Mutating a minibinder against a Halomonadaceae lipocalin-like protein

Our target is a lipocalin-like domain-containing protein from Halomonadaceae: MPPITLASPCHAPFWLLLASLLAAPLAHATNYNTSDIEPHGNWHSLTLSLGDERHFRALEQHSYSDSILSLNYTPGVCDLPWLEVRVELGEHQAESRVANLVPGDLRVDHETIHNGMAEFVTQRGDSGFYVNFYLDEQALLVEEMRAGETLRLRLDRGEEDYWFMNFDLDGADAAIERAAWLCEAAS

We start from this 89-residue minibinder: TKEEARRLMREFVERVGDAVRDGRLLSHREKQELFVMMTALYEVISEDPELLAEFREAADRAGLSEILEELLDFMARMYDSMGKDSLFD

This is the structural model for those sequences.
């Protein structure tokens, strides 16, 4: 087997598509340094760094004690941040993998429903899992988040087994503004 | 159009195929662009069995059959879920 690239049929289709994992050891892949933390209502903005890698994050860790919603900006591609939910499980995961792909829908207040893909990911040595969202009109959703009060999401796990979460948007506008601005300044 | 769909099919196979052959990880942006592309393609190929067959053949030639089939299965599930958006009300 090649050391990093898993071409195994069992994992290959989305392992290659979803390997945002760093080439560094798993401990480094899960341990960004945080700095420049600023509160904005129920949100925060901050800088993530690991070596030369930097991202600017707007996050909500208010609604759930075990979950963080974040919108993450990378210099050079500031027009397309990634939207993520991390859920704490309390136990280190045995392997880095894409655990599932499900329909994931998001809606701010009573605005349009954004139907997309929710990608469930684990990382070896990380005590949680991540849900990454891919949407047809992500920029519109972000603007709705900046102007709205509540983001609701629905994950369709099959056979009408839905998982719903709600996140508060008080402070999202300012947090997202700062993360995006820092991203543009660093580009 | 069918010609635009064929162009997108070739682009999908080329971009994903290059990444697989190079052992290269796709960035978030690349995955986002592929998702949008697949959404547009699915609306056309779901109603055109001959185009779907062409897509499968192209993917097979590139060694991407498993990836394509998993994405097609996901798209079908997504459209089924959209029919139940009233539960999100």
């Amino acid at each position: 087997m090649p050391p990093i690239t898993l071409a195994s049929p069992c994992h290959a289709p989305f392992w290659l598509l979803l390997a945002s994992l760093l080439a560094a050891p798993l401990a480094h892949a899960t341990n960004y340094n945080t700095s420049d933390i600023e509160p904005h209502g129920n949100w925060h903005s901050l800088t993530l760094s690991l070596g030369d890698e930097r991202h600017f994050r707007a996050l909500e860790q208010h609604s759930y004690s075990d979950s963080i919603l974040s919108l993450n900006y990378t210099p050079g591609v500031c027009d397309l941040p990634w939207l993520e939910v991390r859920v704490e499980l309390g136990e280190h995961q045995a392997e880095s993998r894409v655990a599932n792909l499900v329909p994931g829908d998001l809606r701010v207040d009573h605005e349009t429903i954004h139907n997309g893909m929710a990608e469930f990911v684990t990382q070896r040595g990380d005590s949680g899992f991540y849900v990454n969202f891919y949407l047809d009109e992500q920029a519109l959703l972000v603007e709705e988040m900046r102007a709205g009060e509540t983001l609701r999401l629905r994950l369709d796990r099959g056979e009408e087994d839905y998982w719903f979460m709600n996140f508060d948007l008080d402070g999202a506008d300012a947090a997202i503004e700062r993360a995006a601005w820092l991203c543009e300044a660093a580009s | 159009t069918k010609e635009e769909a064929r162009r997108l099919m070739r682009e999908f196979v080329e971009r994903v195929g290059d990444a697989v052959r190079d052992g290269r990880l796709l960035s978030h942006r690349e995955k986002q662009e592929l998702f949008v592309m697949m959404t547009a393609l699915y609306e056309v190929i779901s109603e055109d069995p001959e185009l779907l067959a062409e897509f499968r053949e192209a993917a097979d030639r590139a060694g991407l059959s498993e990836i394509l089939e998993e994405l097609l299965d996901f798209m079908a599930r997504m459209y089924d879920s959209m029919g139940k958006d009233s539960l999100f009300d």

The site consists largely of target strands, with neighbouring loops and helices. From binder helix 2, H28, R29 and Q32 gather around target L80, while F35 lies against target G116, M117, Y134 and L135. From helix 4, F74 covers target L101, V102, P103 and M117, and M78 meets target G116. In the binder's tail, F88 nestles among target residues including I113, R154 and F164.

Every structure and binding change here is computed, not measured. Each variant is built on the working design, our best so far, and mutations always refer to the binder.

Variant 1. I67E+F74Y+D85Y versus the working design: predicted to be far weaker. All three sit in helix 4, where I67 grazes target L17, F74 covers a nonpolar patch and D85 pairs with target R154. The mutant cannot be placed reliably on the target, so we have no new contacts to tell us which mutation matters.

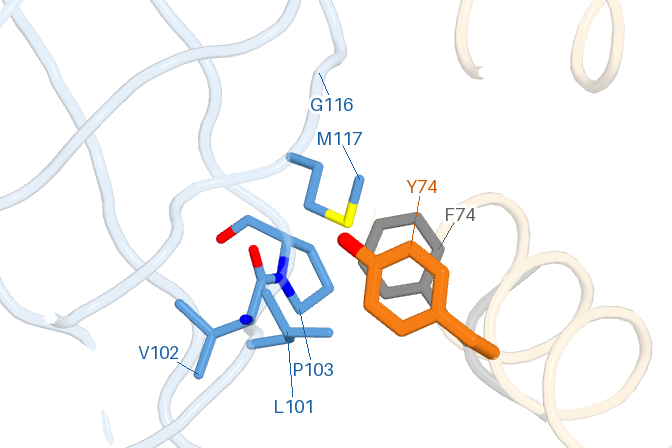
F74Y beside target L101, V102, P103 and M117, with the old side chain gray, the new one orange and target residues blue. These views use one predicted model apiece and draw its polar contacts as dashes; the text goes by what most predictions agree on, which may be fewer bonds.

Variant 2. F35P+D85L+L87K is computed to fall far below the working design. Proline loses F35's contacts with target G116 and L135, and may distort helix 2. L85 gives up the salt bridge to target R154 and the hydrogen bond to N115, although K87 pairs with target E160. The proline is a plausible culprit, but it is not tested alone.

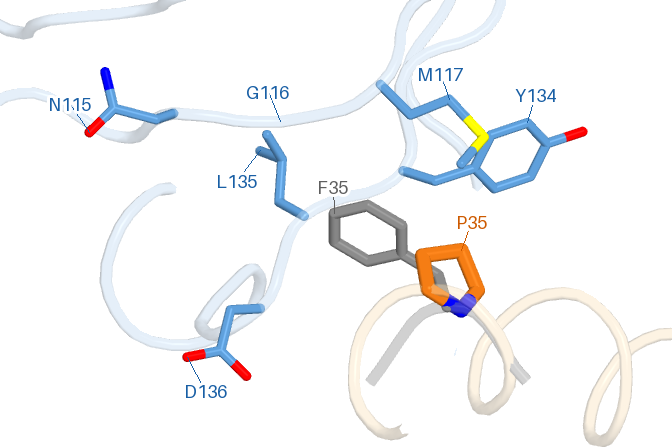
F35P with target G116, M117, Y134 and L135.

Variant 3. H28Y+E66D+M82S has little effect on predicted binding. Y28 adds hydrogen bonds to target Q138 and the F133 backbone, S82 still meets target N115, and position 66 stays out of contact. Meanwhile binder D85 loses its bonds to target N115 and R154, so gains and losses may cancel.

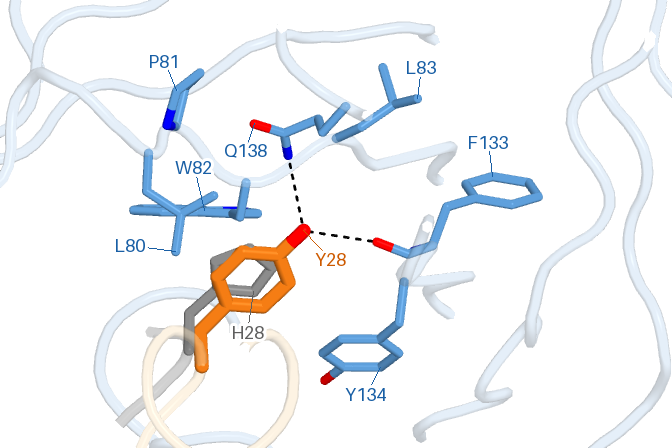
H28Y with target W82, F133, Y134 and Q138.

Variant 4. In mutant F35W+E66K+M78Q, predicted binding is diminished. W35 keeps the same partners as phenylalanine, and K66 finds none. Q78 trades packing against target G116 for contact with P103 and hydrogen bonds to the N115 and G116 backbone. Those bonds may not repay the cost of taking an amide out of water, though tryptophan's bulk could also contribute.

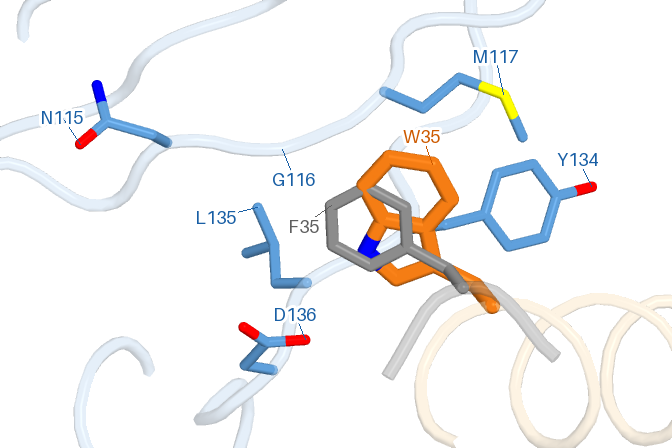
F35W beside target G116, M117, Y134 and L135.

Variant 5. Binding after L26M+M78S is expected to be weaker. M26, in a binder loop, picks up target L21, but the short S78 leaves target G116 and only brushes P103. Again, losing methionine's long nonpolar side chain at 78 is a likely cost.

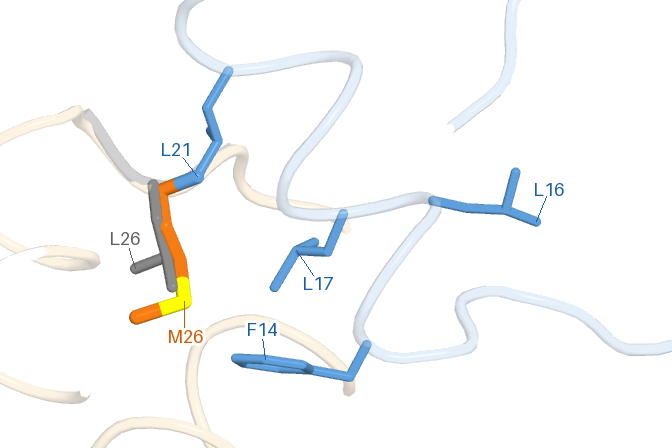
L26M near target L17 and L21.

Variant 6. E66P+K84R versus the working design: about equivalent in the prediction. In helix 4, P66 gains contact with target F14. R84 keeps the backbone hydrogen bond to target R154, switches its salt bridge from E160 to D156 and hydrogen-bonds to Y162. The added contacts bring no clear advantage, and we keep the starting design.

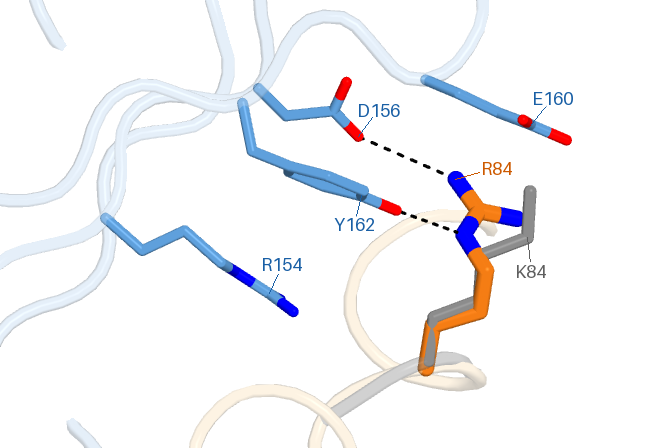
K84R with target R154, D156, E160 and Y162.

Variant 7. The calculation places R15Q+R29H above the working design. Position 15, in helix 1, has no lasting target contact either way. H29 gives up arginine's salt bridge to target D79 and rests against V77 as well as L80, so a compact ring may suit this nonpolar spot. The binder also shifts, moving its Q32 from target L80 to Y134 and Q138, which complicates assigning credit. Both mutations join the working design.

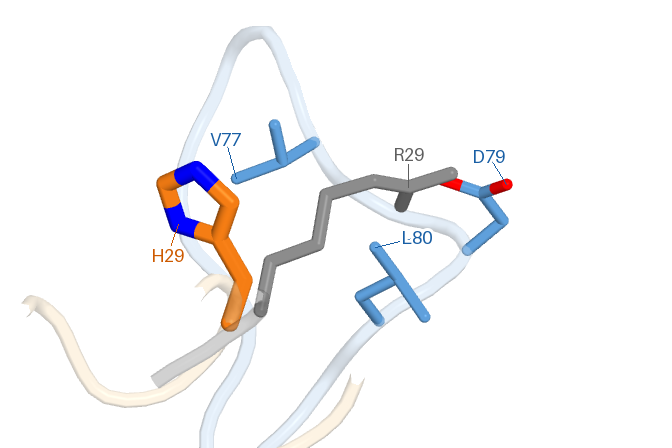
R29H beside target V77, D79 and L80.

Variant 8. Q32N+I67V leaves predicted binding essentially unchanged. The shorter N32 loses target Q138 but retains Y134 and the hydrogen bond to the L135 backbone. V67 withdraws from target F14 and mostly from L17. The binder shifts and its H28 gains contacts with target F133 and Y134, perhaps compensating.

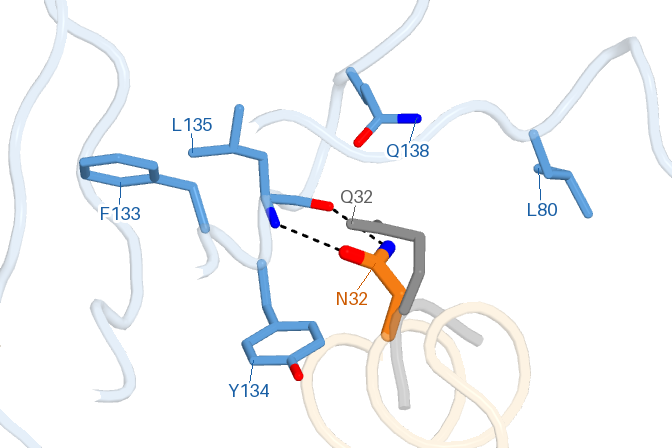
Q32N with target Y134, L135 and Q138.

Variant 9. For mutant E33W+D73T, modelled binding is diminished. E33, in helix 2, leans on target L80, whereas W33 finds no stable partner. Position 73 stays off the target, and binder R77 actually gains contacts. An exposed tryptophan may be unfavorable, but the contacts do not clearly explain the decline.

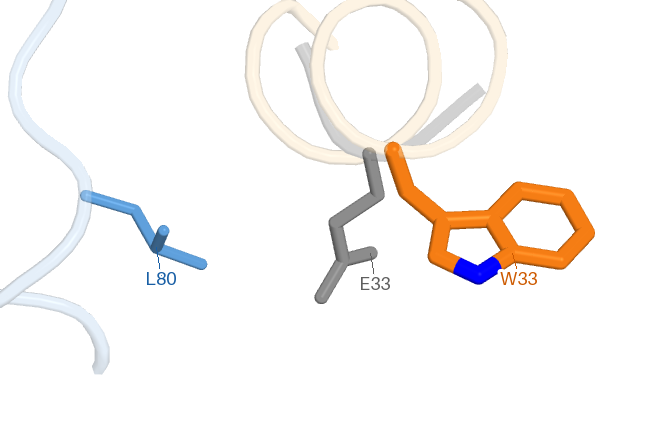
E33W and target L80.

Variant 10. Binding after E33V+M78T is predicted to be far weaker. V33 only skims target L80, while T78 loses target G116 and hardly reaches P103. This is another setback involving M78. Both new residues also branch close to the backbone, which helices tend to dislike, and that may deepen the loss.

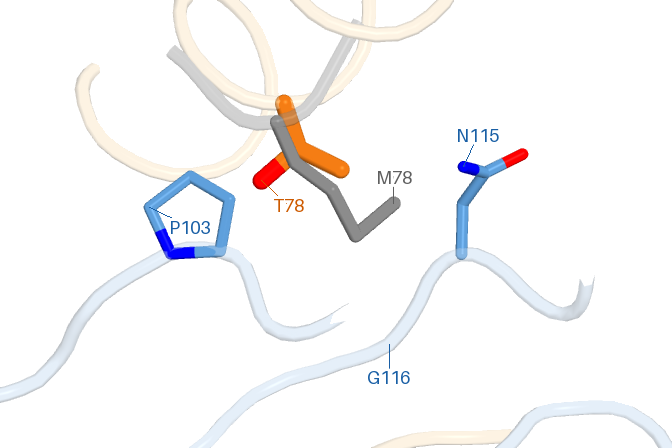
M78T near target P103, N115 and G116.

Variant 11. G23A+E70T versus the working design: computed to be roughly equivalent. Loop position 23 remains off the target. In helix 4, E70 lies against target P13 and F14, whereas T70 merely grazes P13, suggesting that this contact contributes little.

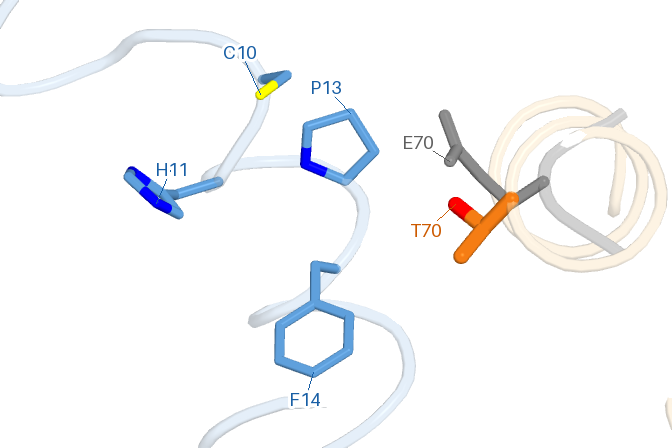
E70T beside target P13 and F14.

Variant 12. The prediction puts E66W+I67V about level with the working design. W66 extends glutamate's contact with target L17 to P13 and L16, while V67 keeps target L17 but loses F14. Since I67V also appears in an earlier neutral variant, the added aromatic surface probably offers little here.

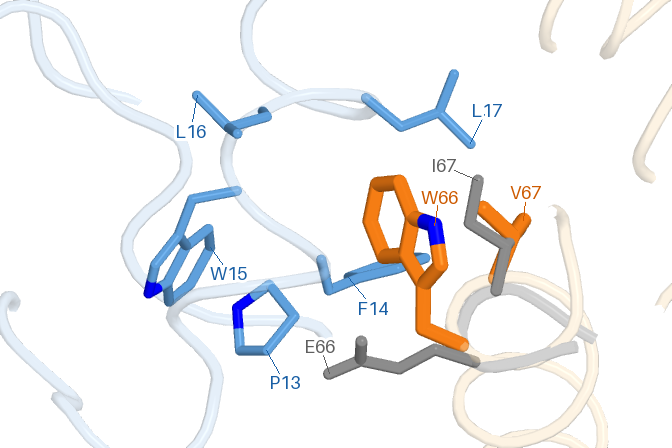
E66W+I67V with target P13, F14, L16 and L17.

Variant 13. Q32M+V36M weakens predicted binding. M32 still lies against target Y134 and Q138, but cannot make the amide's hydrogen bond to the L135 backbone. One turn along helix 2, M36 loosens valine's contact with target D136. The tolerated N32 keeps that hydrogen bond, which suggests it matters, though V36M may share the blame.

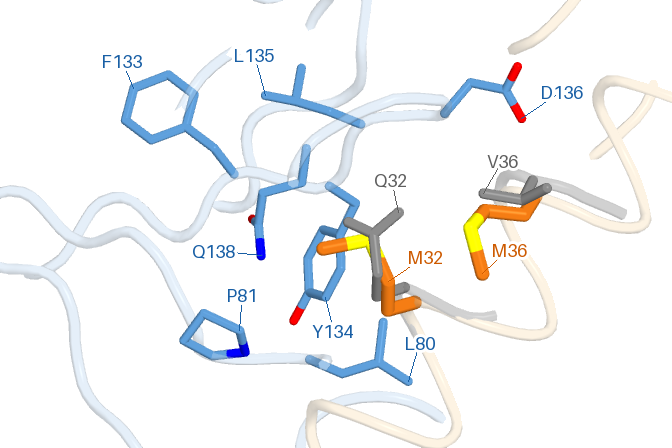
Q32M+V36M with target Y134, L135, D136 and Q138.

Variant 14. In mutant R24V+F74D, computed binding is greatly diminished. Loop position 24 loses only a glancing contact with target L21. D74 keeps target L101 and M117 but loses V102 and P103, and the binder shifts. Putting a small charged group where an aromatic ring covers a hydrophobic patch is the likelier cause.

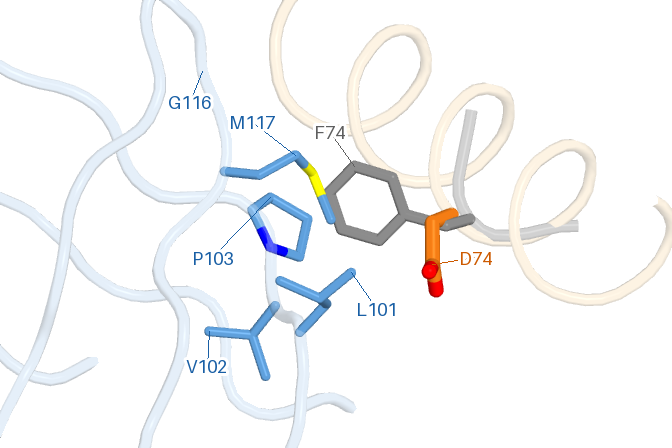
F74D beside target L101, V102, P103 and M117.

Variant 15. Binding after V20W+E66M+D89Q is expected to be about the same. Despite its size, W20 makes less contact with target L21 than valine does. M66 moves from target L17 to F14, and the terminal Q89 only brushes target R107. Rearranging contacts along this target helix again seems to matter little.

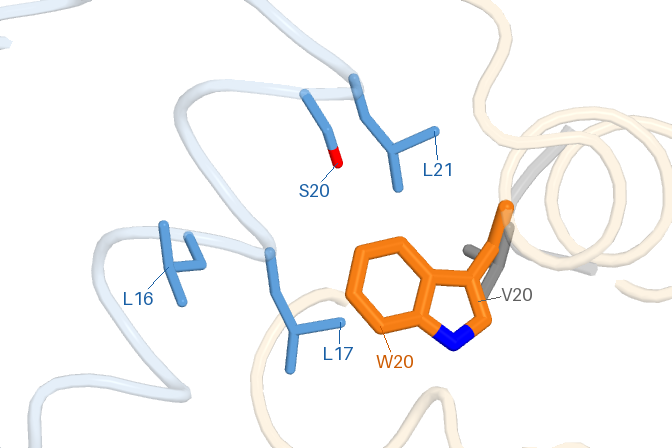
V20W near target L17, S20 and L21.

Variant 16. E33R+K84R+D89Q versus the working design: predicted to be stronger. R33 loosens contact with target L80. R84 keeps the backbone bond to target R154 and adds a salt bridge to D156, a hydrogen bond to Y162 and contact with E160, as arginine's broad charged tip allows. The Q89 backbone now bonds to target R152. Yet K84R and D89Q each appear in earlier neutral variants, so the gain may depend on E33R or on the combination. We carry all three forward.

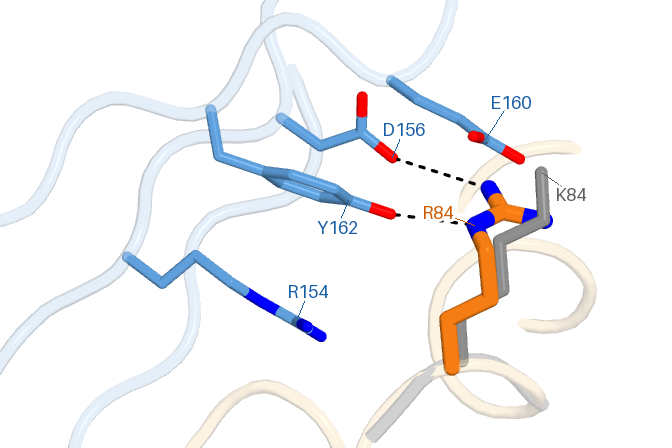
K84R among target R154, D156, E160 and Y162.

Variant 17. Modelling places V20H+D85N+L87E roughly level with the working design. H20 skims target L17 and L21, and E87 eases away from target Y162. N85 loses the bonds to target R154 and N115, but also removes a negative charge near target D105. That relief, with new hydrogen bonds from binder S81 to target R154, may balance the losses. We keep none of these mutations.

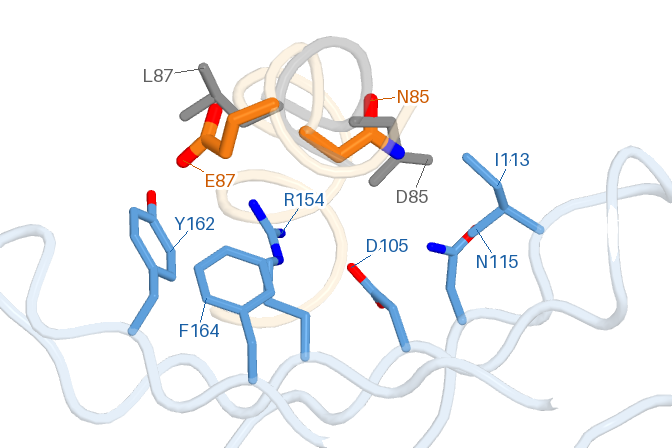
D85N+L87E with target D105, N115, R154 and Y162.

The best design overall, predicted to bind better than the start, carries R15Q+R29H+E33R+K84R+D89Q: TKEEARRLMREFVEQVGDAVRDGRLLSHHEKQRLFVMMTALYEVISEDPELLAEFREAADRAGLSEILEELLDFMARMYDSMGRDSLFQ

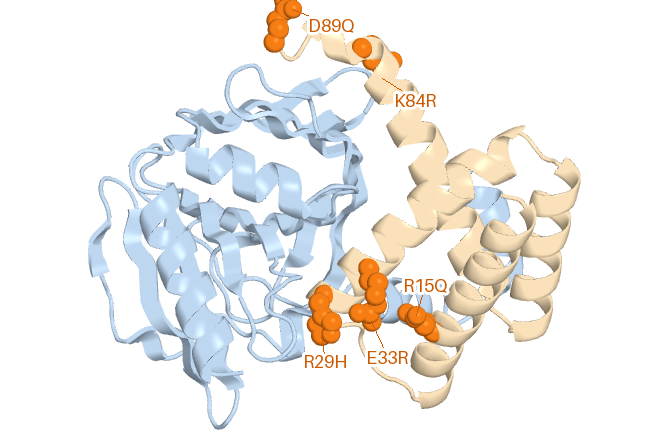
The final complex, with the target pale blue, the binder pale orange and side chains that differ from the start as orange spheres.

So what does this target want? The predictions favor a nonpolar centre, with binder F35, F74 and M78 covering the target strands around P103, G116, M117 and Y134, and the untested F88 packed in the tail. Around that centre they favor an amide at binder position 32 to bond with the target L135 backbone. Together with their companion mutations, they also favor histidine at 29 against target V77 and L80, and arginine at 84 reaching target D156 and Y162.

They argue against proline at binder position 35, a negative charge at 74, polar or short replacements at 78, and methionines at 32 and 36 together. Extra bulk against the target helix around F14 and L17 brings no evident benefit. Because every variant combines mutations, each of these preferences remains an inference.